The target was the Trk system potassium uptake protein TrkA from Gammaproteobacteria.

Target sequence: MRFVFLGTNTLTLATARMLLVEGCDVVLVEKSKARIDELSEQIECGFLHGDGSLPDVLEQADPGSTDALFALLNNERDNIIAALVARSLKFRRVILLVTAPEFEHICVELGLEDTVAPNRAVARHLVNMIRGEKSLELSAIIHADAEVFSFVAAESEAGPISELSLPKSTRIICLYRAGKLVLPDETDRIQVEDEIVVIIRSERLPALKKQLESRKDNGAAESDPGS

Starting nanobody, numbered sequentially along the chain: QVQLQESGGGVVGPGGSLRLACAFSGRTDGILLEAWFRQTPGEERDFVAAIIRSNGVASYGDFVEGRFTITRDNAKNTVNLQMNFLKPEDTADYYCAALVELSEDDPEFYWGQGTQVTVSS

Predicted starting complex, target first:
């Protein structure tokens, strides 16, 4: 497969390097001759000197032999313009970077269907990192009205599984005991330090988190009567 | 804001030709491209053609298949759509549009009122 990239920013180079490892052919279109000279010592691919928004430059990139053109420039306006030029030259596929929602809508109107909008996905990932939550690992399979969540059993959760108090619409999937998977049945017991994995309706997850936090407060109150 | 006025619609037989025109007036300094769209009642709007302001490059929807040509007349501040080899499926309301980005506003399309094209035997 053969790919053409506009510019040589970090996202472009990261993507191009991954495709080169997979055995694909890559051409980078770059305005700066000095940048090309620098990069040609670091990465083994084709280079085309010129402005990727110009038809003459993109024609030299051989649209007929190109499986996709990537317009991943920092300026969304430039990406849209380059995508329209590439379509006029009959590139089979054009993938463009769009970060603002209003530009996504404009791309749809112009028939530019292959857009990458990373801000939503990255923002969600960053929020989950701050919260220390692991509910996202099954999100591609689990629809938005359900989440997978895990927590470590304390004394209040230890005992027969049938006696575990969980919010409604919560089911135990499995648990991990000393790093090993356990698929429990109704006769099994939860031990302190077990990692309990549940599936729960998204709307009920805050209640479960509050329940887990409140057991910590109750323990503190019992052990510290002066506070 | 930019003001848009279409003209040139009408009735033509299969295989015939029509030339649509769109006059642009008012504030035109933020235009990135001018375009034509079409819409059949009860259907979503289809992209027909665009011409990029900065370089004059034209881009077309797939269904055009070389039959239509978009051009810009800078002196008259107009954008034209020459439609040749018209088919009954080209029957629609045709809208001109401008994609406008001002420094303080989000980009958006500004639309004309539309002109009817009917292709009938």
């Amino acid at each position: 497969m053969r790919f053409v990239f506009l510019g040589t920013n970090t996202l472009t180079l990261a993507t191009a390097r991954m495709l080169l490892v997979e055995g694909c052919d890559v051409v980078l279109v770059e305005k700066s001759k000095a940048r090309i000279d620098e990069l040609s010592e670091q990465i083994e691919c084709g280079f085309l000197h010129g402005d990727g928004s110009l038809p003459d430059v993109l024609e030299q990139a051989d649209p007929g032999s190109t499986d996709a053109l990537f317009a991943l420039l920092n300026n969304e306006r430039d990406n849209i313009i380059a995508a329209l030029v590439a379509r006029s030259l009959k590139f089979r596929r054009v993938i463009l970077l769009v970060t603002a929602p209003e530009f996504e809508h404009i791309c749809v109107e112009l028939g530019l269907e292959d857009t990458v909008a990373p801000n939503r996905a990255v923002a969600r990932h960053l929020v989950n990192m701050i919260r220390g939550e692991k509910s996202l690992e099954l999100s591609a399979i689990i629809h938005a009205d359900a989440e997978v969540f895990s927590f470590v059993a304390a004394e209040s959760e230890a005992g027969p599984i049938s006696e575990l108090s969980l919010p409604k619409s919560t089911r135990i999937i499995c648990l991990y005991r000393a790093g090993k998977l356990v698929l429990p049945d109704e006769t099994d017991r939860i031990q302190v330090e077990d990692e309990i994995v549940v599936i729960i309706r998204s709307e009920r997850l805050p209640a479960l988190k509050k329940q887990l936090e409140s057991r910590k407060d109750n323990g503190a109150a019992e052990s510290d009567p002066g506070s | 804001q930019v003001q848009l006025q279409e003209s040139g619609g009408g009735v033509v037989g299969p295989g015939g030709s029509l030339r649509l025109a769109c006059a642009f007036s008012g504030r035109t300094d933020g235009i990135l491209l001018e375009a034509w769209f079409r819409q059949t009642p009860g259907e979503e709007r289809d992209f027909v053609a665009a011409i990029i302001r900065s370089n004059g490059v034209a881009s077309y929807g797939d269904f055009v298949e070389g039959r239509f040509t978009i051009t810009r007349d800078n002196a008259k501040n107009t954008v034209n759509l020459q439609m040749n080899f018209l088919k009954p499926e080209d029957t629609a309301d045709y809208y001109c549009a401008a994609l406008v980005e001002l420094s303080e506003d989000d980009p958006e399309f500004y639309w004309g009122q539309g002109t009817q094209v009917t292709v009938s035997s």

All structures, and every gain, loss or retention of binding, were computed rather than measured.

Trial 1 introduced L32I in CDR1, and binding was predicted to improve. Leucine had rested against target R77; isoleucine kept that contact and also reached target I81. Branching closer to the backbone probably fitted the same hydrophobic bulk more snugly against this helical surface. The variant became the parent sequence.

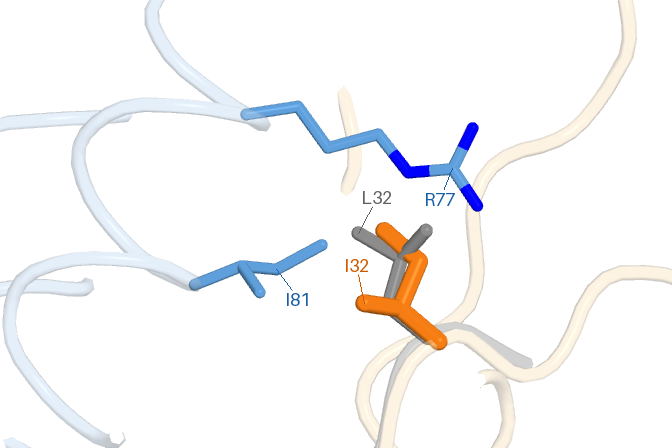
L32I beside target R77 and I81, with the old side chain gray, the new one orange and target residues blue. In every panel, a dashed line is a polar contact in that particular model; the text follows the consensus of the predictions, so the two can differ.

Trial 2, N55D in CDR2, was predicted to impair binding. Asparagine had only grazed target S53, I81 and V85, and aspartate was similarly peripheral, near S53, P55 and V85. These faint contacts explained little, though a negative charge may have been unwelcome beside a largely nonpolar patch with no positive partner. The parent sequence was kept.

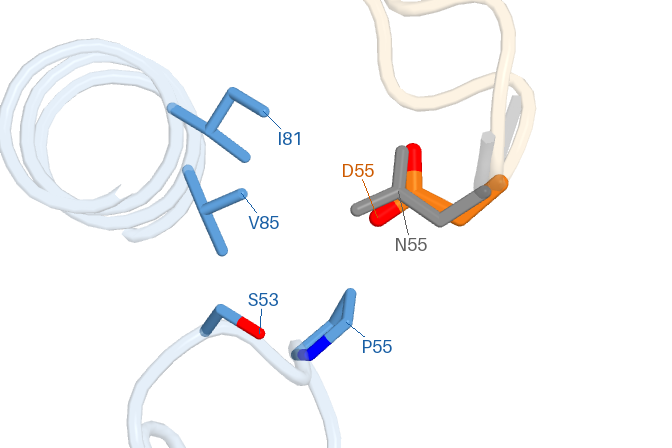
N55D with target S53, P55, I81 and V85.

In trial 3, the CDR3 pair D106H/P107A improved predicted binding. Binder D106 had sat close to the like charge of target E102, whereas histidine lay against that glutamate and hydrogen-bonded to it. Alanine gave up proline's contact with target I106, kept the one with F103 and added a backbone hydrogen bond to E102, plausibly through the amide hydrogen that proline lacks. Relief of repulsion and the new bonds could both have helped. Both substitutions entered the parent sequence.

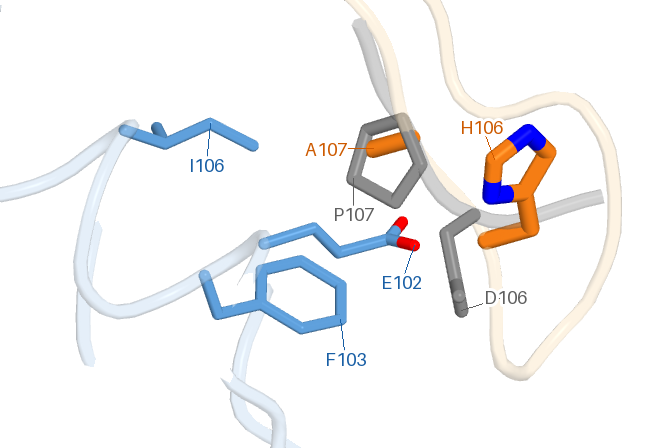
D106H/P107A with target E102, F103 and I106.

Trial 4 tested L99Q/E101K in CDR3, which was predicted to impair binding severely. In the parent sequence, L99 had packed against target I106, and E101 had formed a salt bridge with target R77. The variant could not be placed reliably on the target. A polar amide at a hydrophobic contact and a positive charge facing arginine were both plausible causes, and the pair was discarded.

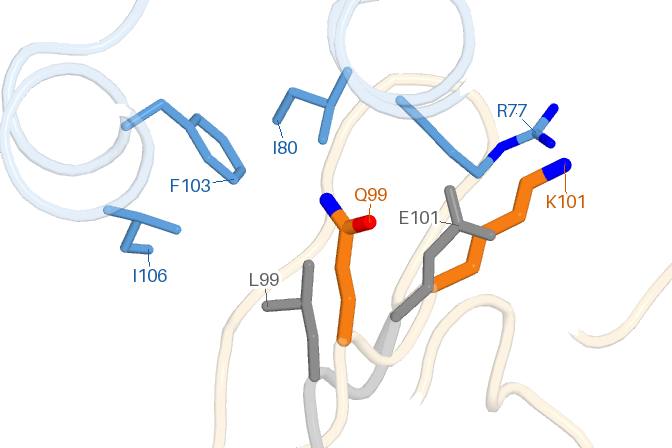
L99Q/E101K with target R77, I80, F103 and I106.

With I32P/I52L in trial 5, predicted binding fell sharply. Binder I32 had contacted target R77 and I81, while I52 in CDR2 had covered target I81 and L84. No trustworthy model of the new complex emerged. Proline may have distorted CDR1, or leucine's different branching may have spoiled the neighboring fit. Both isoleucines were retained.

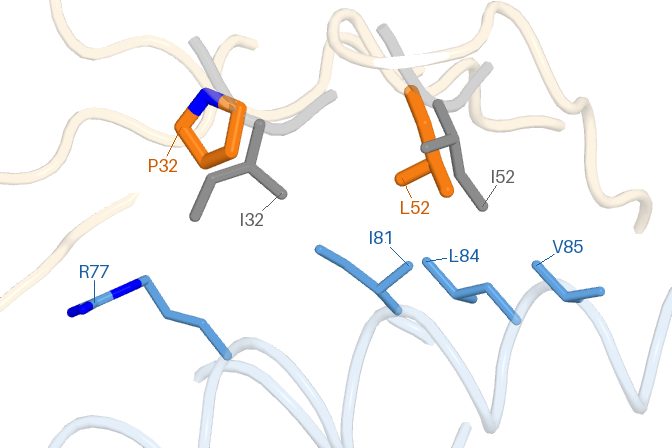
I32P/I52L with target R77, I81, L84 and V85.

Trial 6, A107G/F109S in CDR3, was predicted to impair binding greatly. Glycine only brushed target E102 and F103, and binder H106 lost its hold on E102. Binder F109 had spanned target I106, E109 and L110, but serine reached only I106. New contacts from binder F37, L99 and W111 apparently could not offset a smaller hydrophobic surface and perhaps a looser loop. Neither substitution was kept.

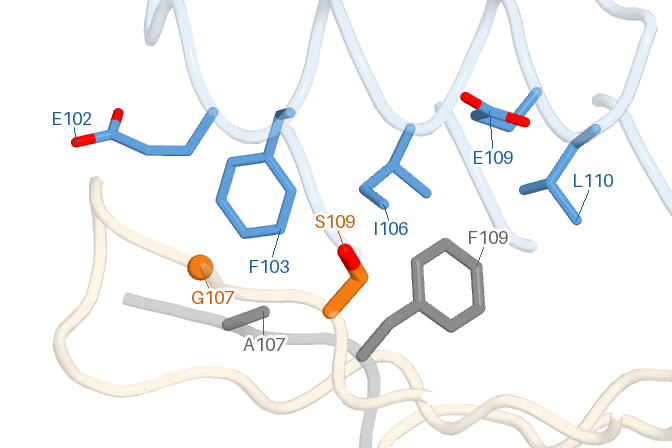
A107G/F109S with target E102, F103, I106, E109 and L110.

For S59L/E101Y in trial 7, the prediction was a large loss of binding. Binder S59 in CDR2 had touched target L84 and hydrogen-bonded to R87, while binder E101 had paired with target R77. The variant's placement was too uncertain to interpret, but leucine could not offer that hydrogen bond, nor tyrosine that salt bridge. The parent sequence stayed unchanged.

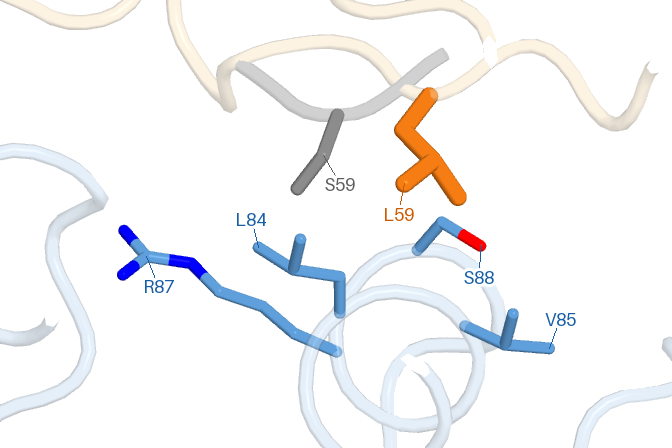
S59L with target L84, V85, R87 and S88.

Trial 8 combined N55L/S59D in CDR2 and was predicted to improve binding. Aspartate turned serine's hydrogen bond with target R87 into a salt bridge and rested on target S88 instead of L84. Leucine, like the asparagine before it, only skimmed the target around S53 and V85. Elsewhere, binder H106 lost its packing against target E102, and A107 its backbone hydrogen bond. The new charge pair was the likelier source of the gain, although it was not tested alone. Both substitutions joined the parent sequence.

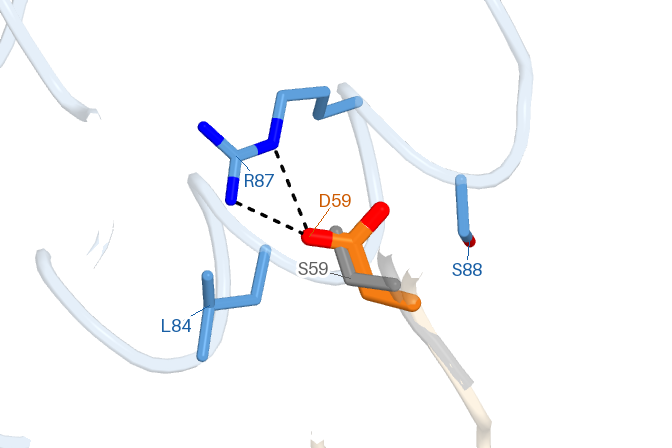
S59D with target L84, R87 and S88.

In trial 9, I52V/D59L was predicted to impair binding markedly. The shorter valine kept target I81 but lost L84. Leucine at binder position 59 settled against target L84 and V85, giving up the R87 salt bridge and the S88 contact, and binder L33 also met L84. The added hydrophobic contacts seemed a poor exchange for the charge pair and isoleucine's reach. The variant was set aside.

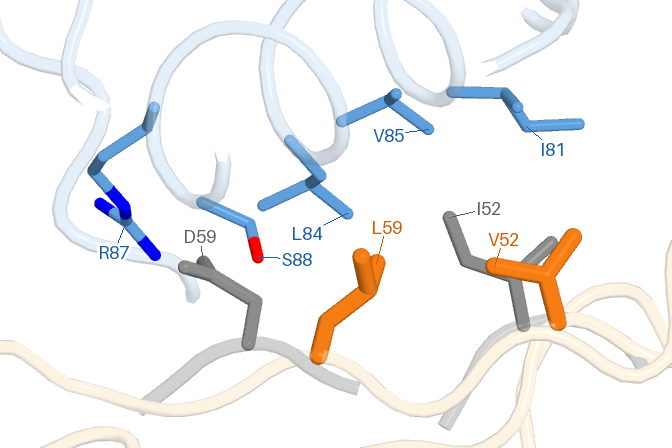
I52V/D59L with target I81, L84, V85, R87 and S88.

Predicted binding dropped steeply with I52F/A58E, the CDR2 substitutions of trial 10. Binder I52 had fitted against target I81 and L84, whereas A58 had scarcely reached target S88. The variant yielded no dependable binding arrangement. An aromatic ring may have crowded the isoleucine's site, though the added charge could also have contributed. Neither was carried forward.

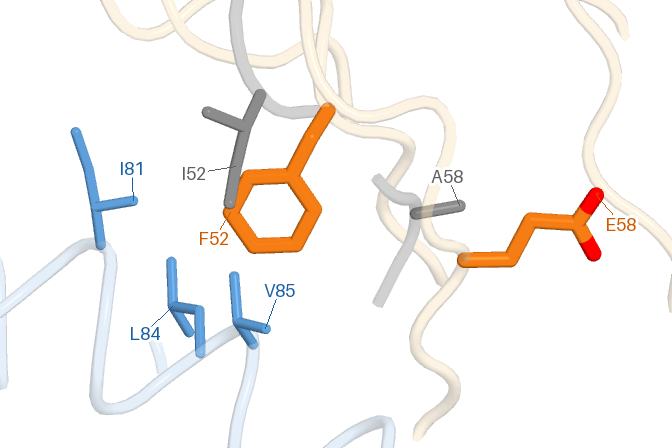
I52F/A58E with target I81, L84 and V85.

Trial 11, D105E in CDR3, left predicted binding essentially unchanged. Aspartate had lain at the fringe of target A100, E102 and F103, and glutamate remained marginal near the latter two. Binder D59 gained packing against target R87 and a hydrogen bond to the S88 backbone, without evident benefit. Preserving the charge at the interface's edge apparently mattered little either way, and the parent sequence kept D105.

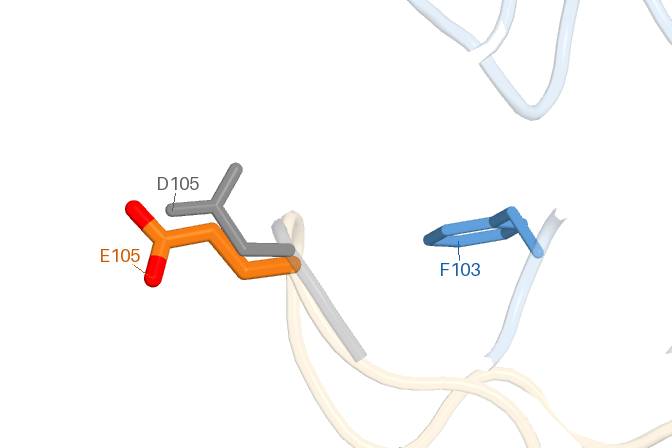
D105E beside target F103.

Trial 12 placed L99W/F109Y in CDR3, and binding was predicted to be strongly impaired. Tryptophan extended leucine's contact with target I106 to R77, I80 and F103. Tyrosine, however, kept only target I106, losing E109 and L110. The bulky indole may have shifted the loop, or the hydroxyl may have suited the phenylalanine's site poorly. Extra contacts from binder L33 and D59 did not rescue the pair, which was dropped.

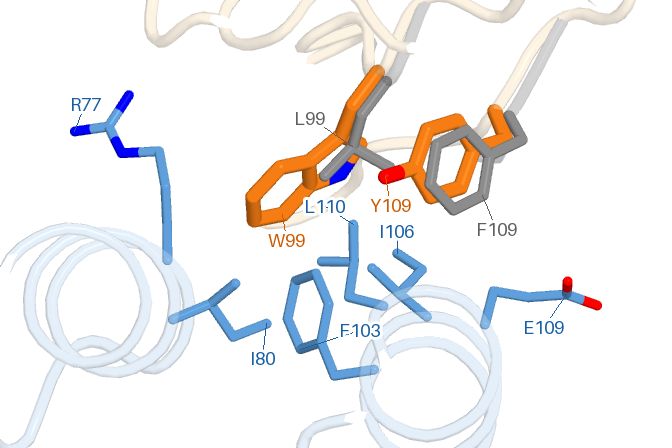
L99W/F109Y with target R77, I80, F103, I106, E109 and L110.

V57G/D59E in CDR2, tested in trial 13, was predicted to impair binding substantially. Binder V57 had rested on target P55, and D59 had engaged target R87 and S88. No convincing complex was obtained. Glycine removed a hydrophobic side chain and may have loosened the loop, while glutamate preserved the charge but may have reached too far. The parent sequence was retained.

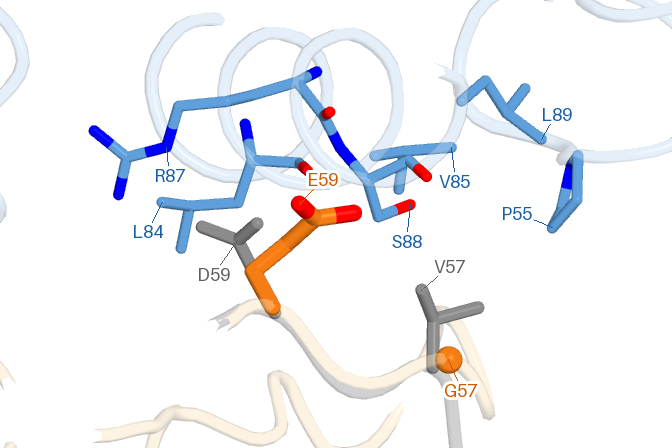
V57G/D59E laid onto the parent sequence's pose, with target P55, L84, V85, R87, S88 and L89.

In trial 14, L33V/F109I brought a large predicted decline in binding. In CDR1, valine packed against target L84, which leucine had only grazed, but neighboring binder I32 lost target I81. Isoleucine at binder position 109 held target I106 and E109 yet missed L110, suggesting that it could not cover the same surface as the ring. Added contacts from binder D59, E101 and W111 did not compensate, and neither substitution was adopted.

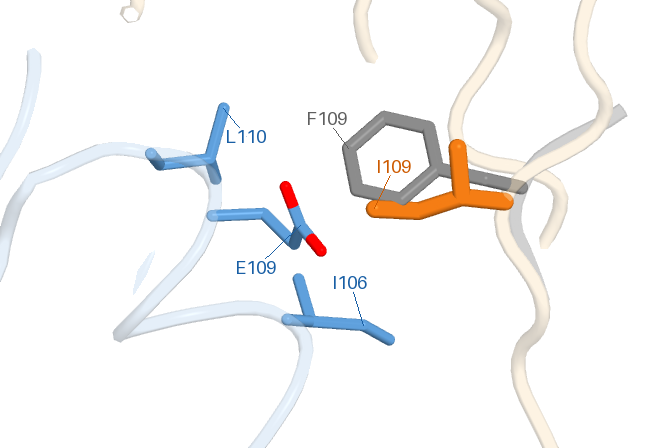
F109I with target I106, E109 and L110.

The best design was the parent sequence established in trial 8, carrying L32I/N55L/S59D/D106H/P107A. Its interface was modelled with confidence, and it was predicted to bind far better than the starting nanobody.

Final sequence: QVQLQESGGGVVGPGGSLRLACAFSGRTDGIILEAWFRQTPGEERDFVAAIIRSLGVADYGDFVEGRFTITRDNAKNTVNLQMNFLKPEDTADYYCAALVELSEDHAEFYWGQGTQVTVSS

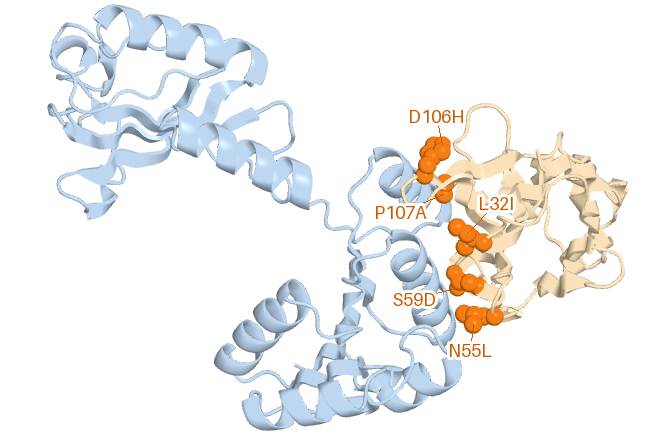
The final complex, with the target pale blue, the binder pale orange and side chains that differ from the start as orange spheres.

Overall, the predictions favored closely fitted hydrophobic side chains flanked by complementary polar ones. Binder I32 and I52 covered target I81, with I52 also on L84, and binder V57 met target P55. Binder L99, A107 and F109, together with framework F47, covered the target patch of F103, I106 and L110. Among the residues tried at binder position 109, only phenylalanine spanned target I106, E109 and L110. The favored polar pairings were acidic binder D59 and E101 opposite target R87 and R77, framework R45 opposite target E109, and a hydrogen-bonding H106, rather than an acid, beside target E102.

The predictions disfavored aspartate at binder position 55, loss of the polar partners for the target's arginines, and glycine or proline at the loop contacts where they were tried. Even conservative replacements of binder I52 or F109 accompanied large predicted losses, although these all came in pairs, leaving each substitution's share uncertain.